# A minibinder on the acidic flank of a NUDIX hydrolase

The surface covered by this binder centred on a helix of a NUDIX hydrolase from Actinomycetota. An acidic loop led into that helix, and nearby lay two stretches of strand and a second loop. The 68-residue minibinder had three helices and met the target mainly with the first and third.

Target sequence: MFKVVRSEVTYEGHLGRIRVDTVAFGDGEHQREIAEHLDAVGIVAIDDDDRVVLVRQYRHAVSGQLLEIPAGLCDVHGEEPADTAHRELAEEVGLAADSLVELMTFHNSAGWTDESTTLYLATGLRRVDRPDGFTAEAEEAGMTVERVPFADAVAAAIAGRVPDAKTLVGLLLAAARRAGPQD

Starting binder sequence: EPKKTAIILFYEYYTGFIADWKKGDPNAFEKLQARTRNSPDLTEAEKQAFLARYREKYEKLEKARRAQ

Folding the sequences together gives this model.
């Protein structure tokens, strides 16, 4: 049985905290560093021409640009994840979807963070105005939007050329669902 | 472009409301209700359904804010 016997926040940042738990199990006590983080949503948005909507965005943690599905943090308390997904699609890429289907929720890196990401498949896309007062900030200010044929994006994922985890999972799972169960 | 569906209009208006809410606009929900009631793109049945769903979402947001 695993029992937390001490817990201490050792860093408090703008997006979350680092907590060190002392956990009793086996023959002793063991420290675990935990990154507490807001959860996220990600959206595989496929248009009527069978192209997936991707954004090219600088990610400082890897010091580079990544090609990713639209995504955002669940930063509005009391908002349901599906509503967050609709909102992030509009805010980031100016699109709304007729259909939003949950694909899955996965743990980003359970060895050290409690962050989870819920992925959605969005279809029936239409342009919408971005809300008044939306301001692109930091990495989003330099973000660009691309439409890539879905088959090409999936082929890139299979070839090991999609190094962003949520985008890889989203593309492959959307492709698998399109193929359906085999009889 | 094809006509926007009710679902698309629902989230278009909702996203505008959340932008106002995040800024602390005390009239954010009133503006959402007015936009919905005055929409030339919704039937009266759709307006009533949107207003009911928006109130449920607003109450959850208010509850979460008060719990801070």
């Amino acid at each position: 049985m695993f029992k937390v016997v001490r817990s201490e926040v050792t860093y408090e940042g703008h997006l979350g905290r680092i907590r060190v738990d002392t956990v009793a199990f086996g023959d002793g006590e063991h420290q675990r560093e935990i990154a507490e983080h807001l959860d996220a949503v990600g959206i595989v948005a496929i248009d009527d021409d069978d192209r997936v909507v991707l954004v090219r965005q600088y990610r400082h943690a890897v010091s580079g640009q990544l090609l990713e599905i639209p995504a955002g943090l669940c930063d509005v308390h009391g908002e349901e994840p599906a509503d967050t997904a609709h909102r992030e699609l509009a805010e980031e890429v100016g699109l709304a979807a007729d259909s939003l289907v949950e694909l899955m929720t996965f743990h980003n890196s359970a060895g050290w963070t409690d962050e989870s990401t819920t992925l959605y498949l969005a279809t029936g896309l239409r342009r919408v105005d971005r809300p008044d007062g939306f301001t692109a900030e930091a990495e989003e200010a330099g973000m660009t939007v691309e439409r890539v044929p879905f088959a090409d994006a999936v082929a890139a994922a299979i070839a090991g050329r999609v190094p962003d985890a949520k985008t890889l999972v989203g593309l492959l799972l959307a492709a698998a669902r399109r193929a359906g169960p085999q009889d | 472009e094809p006509k926007k569906t009710a679902i698309i209009l629902f989230y278009e208006y909702y996203t505008g409301f959340i932008a106002d809410w995040k800024k602390g606009d005390p009239n954010a929900f009133e503006k959402l209700q007015a936009r919905t009631r005055n929409s030339p793109d919704l039937t009266e049945a759709e307006k009533q359904a949107f207003l009911a769903r928006y109130r449920e979402k607003y109450e959850k947001l208010e509850k979460a804010r008060r719990a801070q």

All structures and binding outcomes here were predicted from modelled interfaces, and none was measured. In each round, a script made replacements in the best design so far. Residues belong to the binder unless marked as the target's.

## The central tyrosines and the flanking contacts

Round 1 made Y11D and Y14N in the first helix. Y11 had hydrogen-bonded to target D83 and rested against target H86, while Y14 had hydrogen-bonded to target E79 and touched target D83. Under this variant, interaction was predicted to be strongly disfavoured, and it was dropped. The binder could not be placed reliably. Losing both rings probably removed packing, and aspartate would have brought negative charge to an acidic patch.

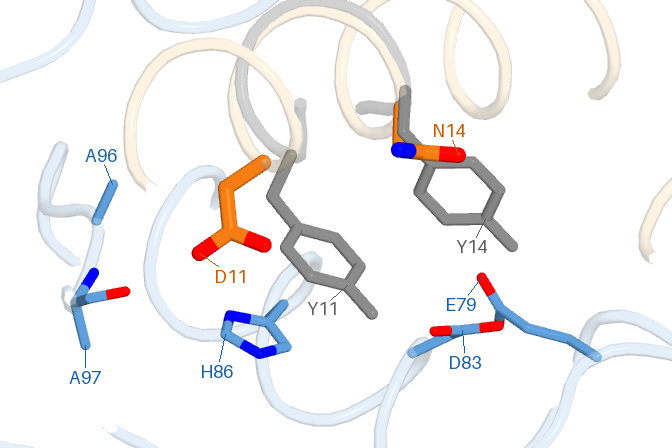
Y11D and Y14N laid onto the earlier pose near target E79, D83 and H86, with old side chains gray, new ones orange and target residues blue. The close-ups each come from a single predicted structure, whose polar contacts are dashed; the text follows the consensus of the predictions, so the two can differ.

Round 2 paired E1R with A64I. The terminal E1 had grazed target R127, and A64, in the third helix, had sat against target H77. Carrying both, the binder formed a far weaker predicted interaction than the starting design. R1 found no lasting partner and I64 still met target H77, but the first helix lost contacts with target A90, A97 and V128. The bulkier isoleucine may have tilted the binder.

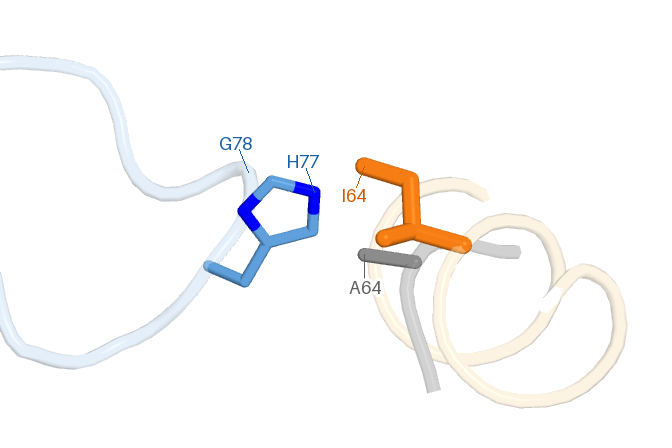
A64I beside target H77 and G78.

Round 3 combined Y11N, at the tyrosine touching target D83 and H86, with K60Y, at a third-helix lysine salt-bridged to target E80. Introducing them brought a steep decline in predicted binding. No dependable bound arrangement emerged. Asparagine lacks tyrosine's reach and tyrosine lacks lysine's charge, so either change could have been responsible.

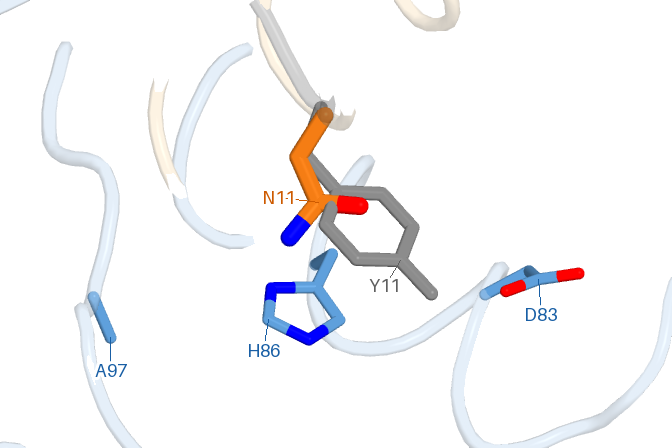
Y11N superimposed on the earlier pose, with target D83, H86 and A97.

## The N-terminal loop and the length of the first helix

Round 4 made P2I and I8T. P2, in the opening loop, had touched target R126, and I8, in the first helix, had lain across target strand residues A96, A97, D98 and R126. With these made, recognition was predicted to deteriorate sharply, so the starting design stayed. I2 reached target R126 and R127, whereas T8 kept only target A96 and R126. Y14 and T15 also lost some packing. The smaller, polar threonine plausibly covered the strands less well.

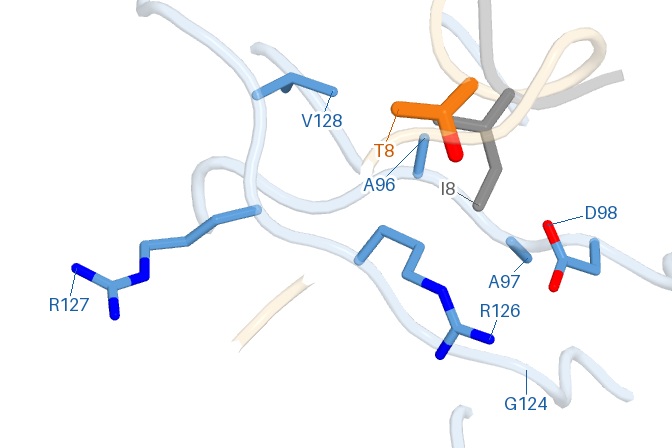
I8T among target A96, A97, D98 and R126.

Round 5 brought E1K and G16A. E1 had brushed target R127, and G16, within the first helix, had only skimmed target P131. Predicted binding afterwards was better than that of the starting design, and both replacements were carried forward. Neither new residue held a steady target contact. I8 lost its contact with target D98, and E12 left target V128 and the like-charged target D129. Alanine may have steadied the helix, as it usually does relative to glycine, but its effect was not isolated.

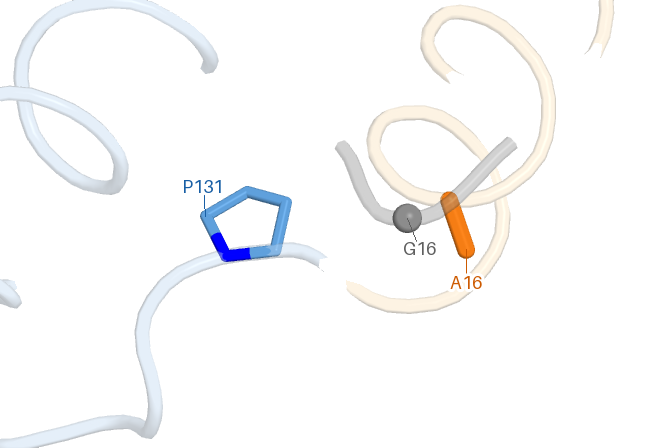
G16A next to target P131.

Round 6 tried T5L and A64V. The loop residue T5 had hydrogen-bonded to target D98, and A64 had touched target H77. Interaction under this variant was computed to be heavily disfavoured relative to the best design so far. Its placement on the target was uncertain. Leucine cannot supply threonine's side-chain hydrogen bond, and valine suits a helix less well than alanine, so both may have contributed.

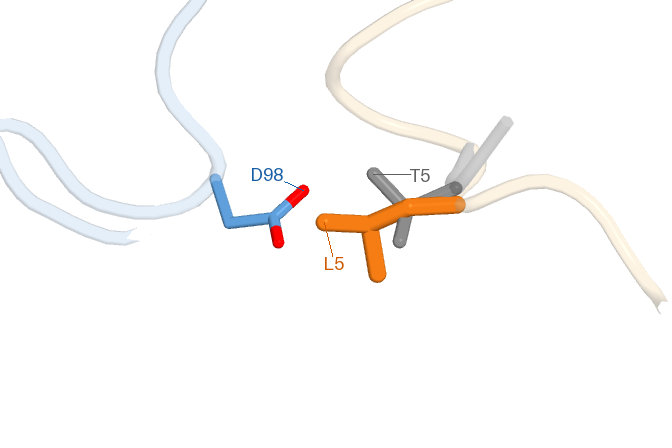
T5L overlaid on the earlier pose beside target D98.

Round 7 made A19S and K22P in the first helix. A19 had grazed target D132, while K22 had formed a salt bridge with target D75 and leaned on target V76, close to the positive target R87. With this pair, the modelled interaction was far weaker than that of the best design so far. No trustworthy pose was found. Proline has no backbone amide hydrogen and probably disturbed the helix, besides removing the charge.

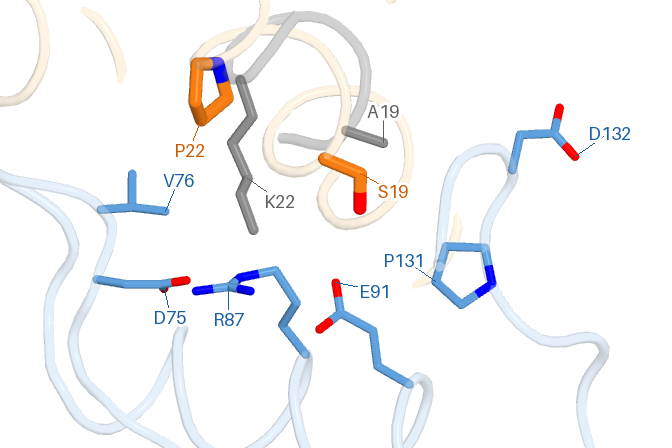
K22P and A19S laid onto the earlier pose near target D75, V76, R87 and D132.

Round 8 combined I7Q and T15V in the same helix. I7 had touched target H86 and D98, and T15 had touched target R87 and P131. Introducing them gave an improvement in predicted binding, and both were kept. Q7 retained target D98, V15 added target A90, and I8 regained target D98, although K22 lost its salt bridge. Glutamine may have suited its acidic neighbour, or valine may have packed more snugly; the pairing left this open.

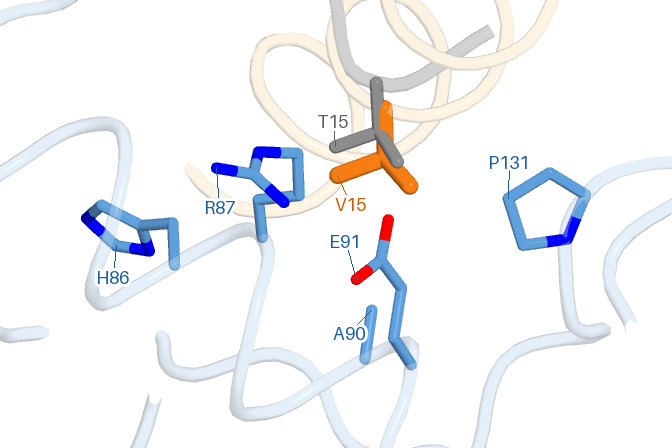
T15V with target R87, A90 and P131.

## Around the target's acidic loop

Round 9 made K22R and F29L. K22 had rested on target V76 near target R87, and F29, in the second helix, had no regular target contact. With these made, recognition was expected to continue essentially unaltered, and the pair was not adopted. R22 formed a salt bridge with target D75, L29 stayed off the target, and I18 lost target V76. Another long, positive side chain seemed acceptable at position 22, but the added bridge came with no net gain.

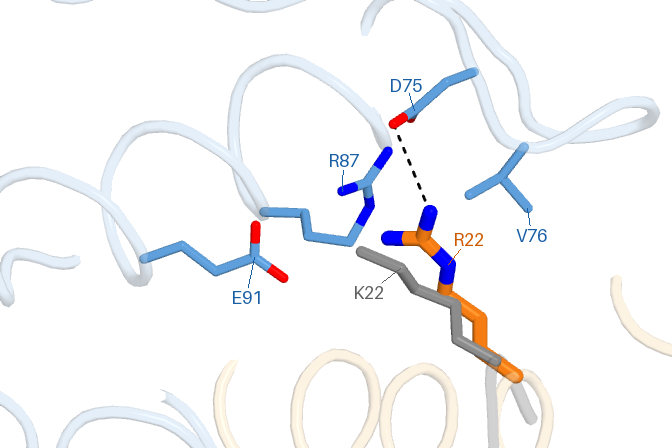
K22R near target D75, V76 and R87.

Round 10 paired K4I with K60R. K4, in the opening loop, had no settled partner, and K60 had paired with target E80. Predicted binding afterwards was far worse than that of the best design so far. Yet I4 remained off the target, R60 kept the salt bridge and added packing, and K57 gained its own bridge to target E80. The contacts did not explain this result.

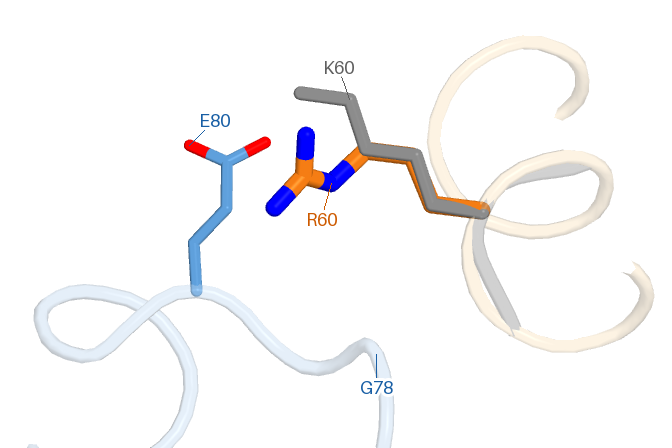
K60R beside target G78 and E80.

Round 11 introduced I18Y and A64Y. I18, in the first helix, had nestled against target V76 and R87, and A64 against target H77. Under this variant, interaction was predicted to be strongly disfavoured. The tyrosines kept those partners, Y64 and K60 reached target G78, and W21 reached target V76. However, Y14, V15 and K22 lost packing against target E79, P131 and V76, respectively. The large rings probably displaced existing contacts while creating new ones.

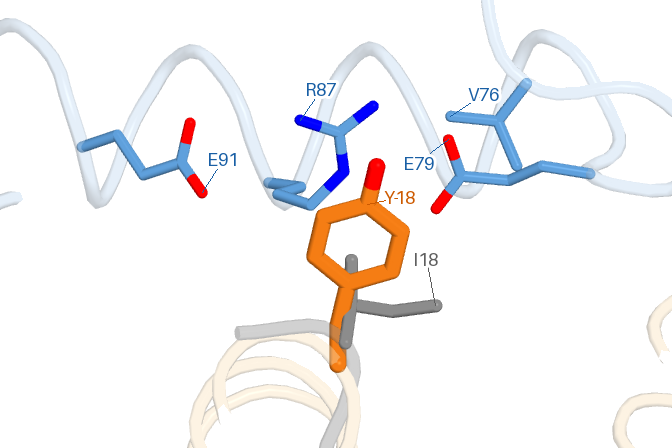
I18Y among target V76, E79, R87 and E91.

Round 12 made K3S and L61A. K3, in the opening loop, had just reached target R126, while L61, in the third helix, had covered target G78 and E79. Carrying these, the binder formed a much weaker computed interaction than the best design so far. S3 had no stable contact, and A61 only skimmed target H77 and G78. K22 traded target V76 for a bridge to target D75. Alanine was likely too short to fill the space against the loop.

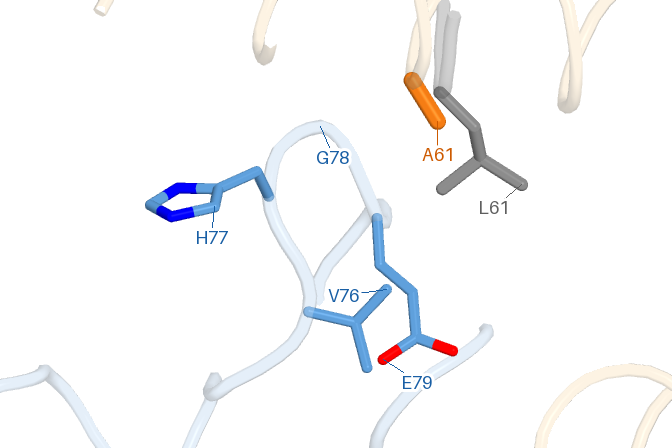
L61A facing target V76, H77, G78 and E79.

## The target helix and its bordering loops

Round 13 tried Y11H and E12D. Y11 had engaged target D83 and H86, and neighbouring E12 had no persistent contact. Introducing the pair gave a decline in predicted binding. H11 hydrogen-bonded to target H86 and packed there but lost target D83, while D12 grazed target V128. The shorter histidine apparently could not span both of tyrosine's partners.

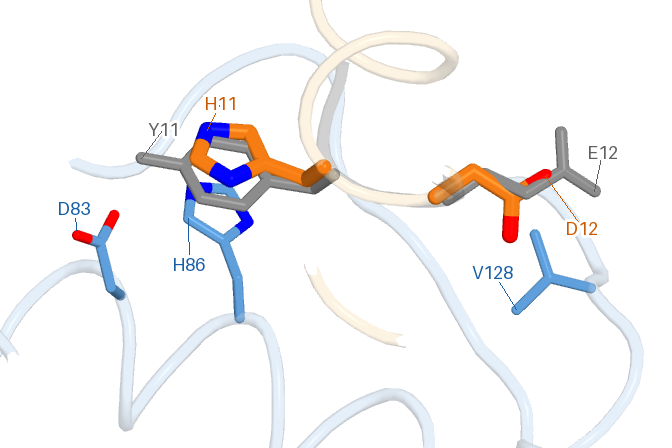
Y11H and E12D with target D83, H86 and V128.

Round 14 made A19I and K22V. A19 had lain against target P131, and K22 against target V76. Once these were made, modelled recognition deteriorated greatly. I19 left target P131 and merely brushed target E91. V22 still touched target V76, with no charge to repel target R87. Isoleucine may have fitted poorly in alanine's place, and two beta-branched residues may have strained the helix.

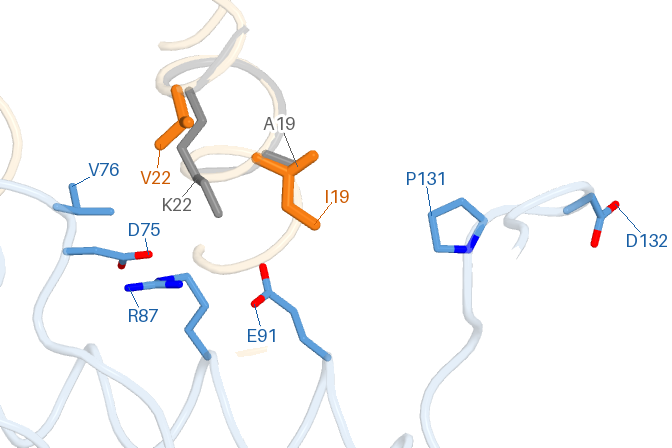
K22V and A19I near target V76, R87, E91 and P131.

Round 15 combined W21D and K57N. W21, in the first helix, had lightly touched target V76, and K57, in the third, had packed against target D83 and formed a salt bridge with it. Predicted binding afterwards was worse than that of the best design so far. D21 held no contact, N57 scarcely reached target D83, and K22 slipped off target V76. Removing a positive charge and adding a negative one probably suited this acidic surface poorly.

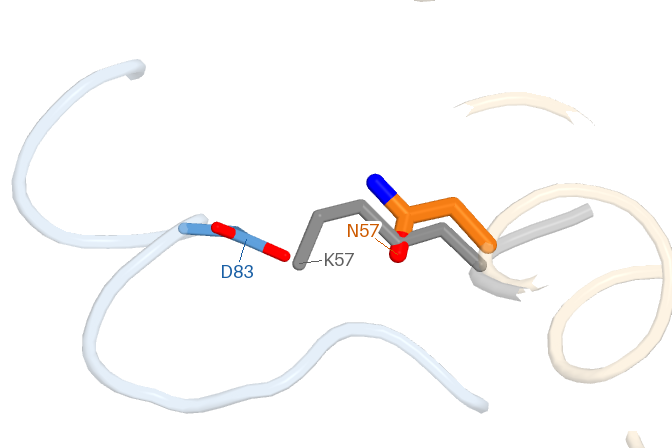
K57N opposite target D83.

Round 16 paired Y11H with K22I. Y11 had contacted target D83 and H86, and K22 had contacted target V76. Interaction under this variant was expected to be severely disfavoured. No reliable bound structure emerged. The drop exceeded that with Y11H and E12D, suggesting that isoleucine at position 22 was less well tolerated than aspartate at position 12.

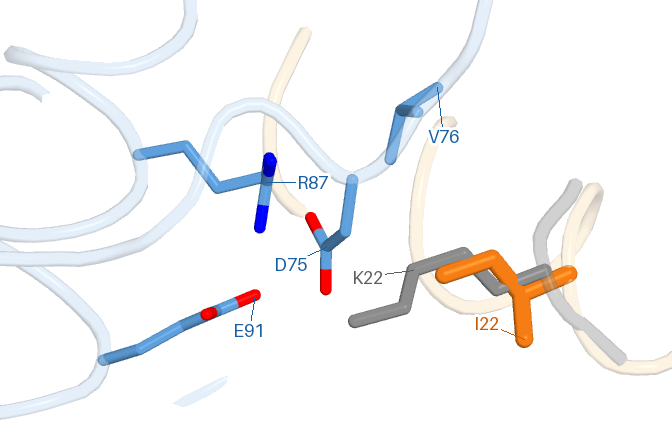
K22I placed on the earlier pose near target D75, V76 and R87.

Round 17 made L61T and Q68N. L61 had covered target G78 and E79, and the terminal Q68 had hydrogen-bonded to target H77. Carrying both, the binder formed a weaker predicted interaction than the best design so far. T61 and N68 made only glancing contact with the loop, and K22 again exchanged target V76 for target D75. Both shorter side chains seemed to lack the necessary reach.

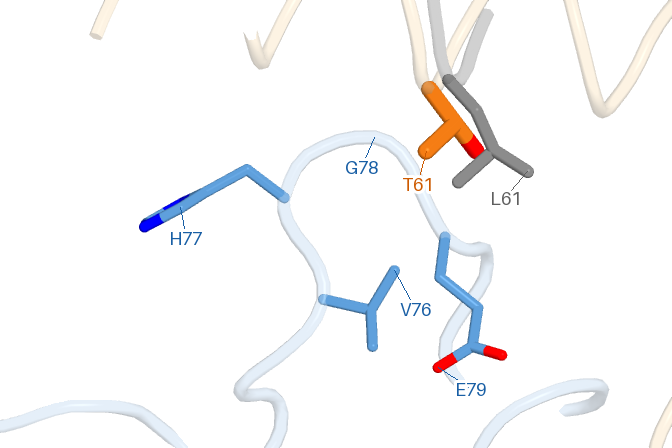
L61T alongside target V76, H77, G78 and E79.

Round 18 combined V15T, restoring the original threonine, with F50N. V15 had touched target R87, A90 and P131, while F50, in the third helix, had no consistent target contact. Introducing them brought an improvement in predicted binding, and both were kept. T15 held valine's partners and added target E91, while N50 stayed off the interface. E12 regained target V128 and hydrogen-bonded to the backbone of target D129, despite their like charges. Since opposite changes at position 15 each accompanied a gain, their companion replacements may have mattered more, although neither was tested alone.

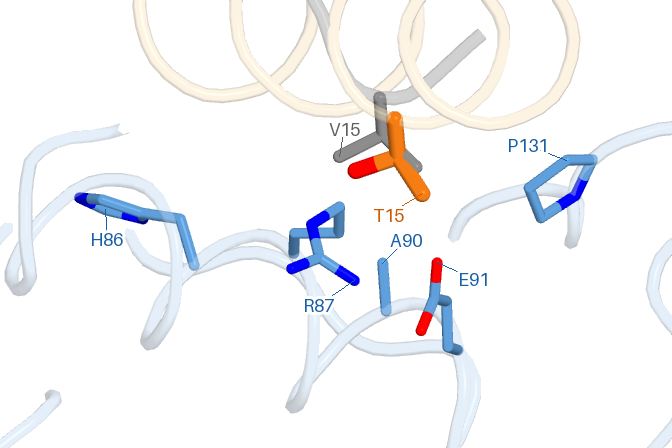
V15T among target R87, A90, E91 and P131.

## The interface as a whole

The design from round 18 was the best overall, with predicted binding far better than at the start. Its net replacements were E1K, I7Q, G16A and F50N.

Final binder sequence: KPKKTAQILFYEYYTAFIADWKKGDPNAFEKLQARTRNSPDLTEAEKQANLARYREKYEKLEKARRAQ

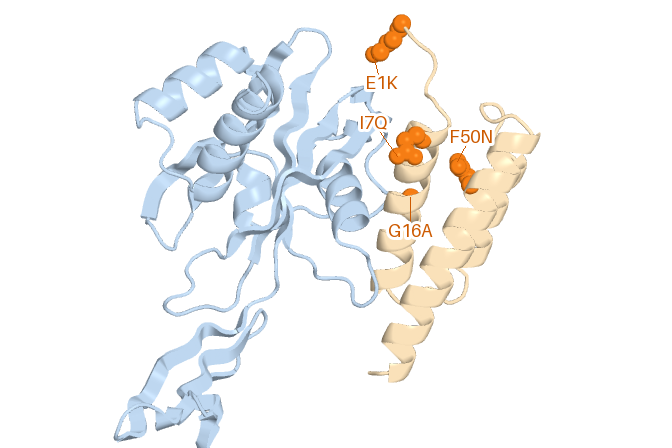
The final complex, with the target pale blue, the binder pale orange and side chains that differ from the start as orange spheres.

The predictions favoured a first helix with hydrophobic I8 across the target strands, Y11 and Y14 offering rings and hydrogen bonds to target D83 and E79, and I18 against target V76 and R87. Around these, they favoured a hydroxyl at position 5 for target D98, threonine or valine at 15, a small alanine at 19 beside target P131, and a long, positive side chain at 22. On the third helix, they favoured K57 and K60 opposite target D83 and E80, leucine at 61 against the acidic loop, and alanine at 64 beside target H77.

Because replacements came in pairs, each positional preference remained an inference. The patterns to avoid were shrinking Y11 or L61, enlarging A64, removing the third helix's salt bridges, and putting proline or beta-branched residues at 22. Extra contacts alone did not ensure better predicted binding. The gains came with the central side chains left intact and modest changes made around them or away from the interface.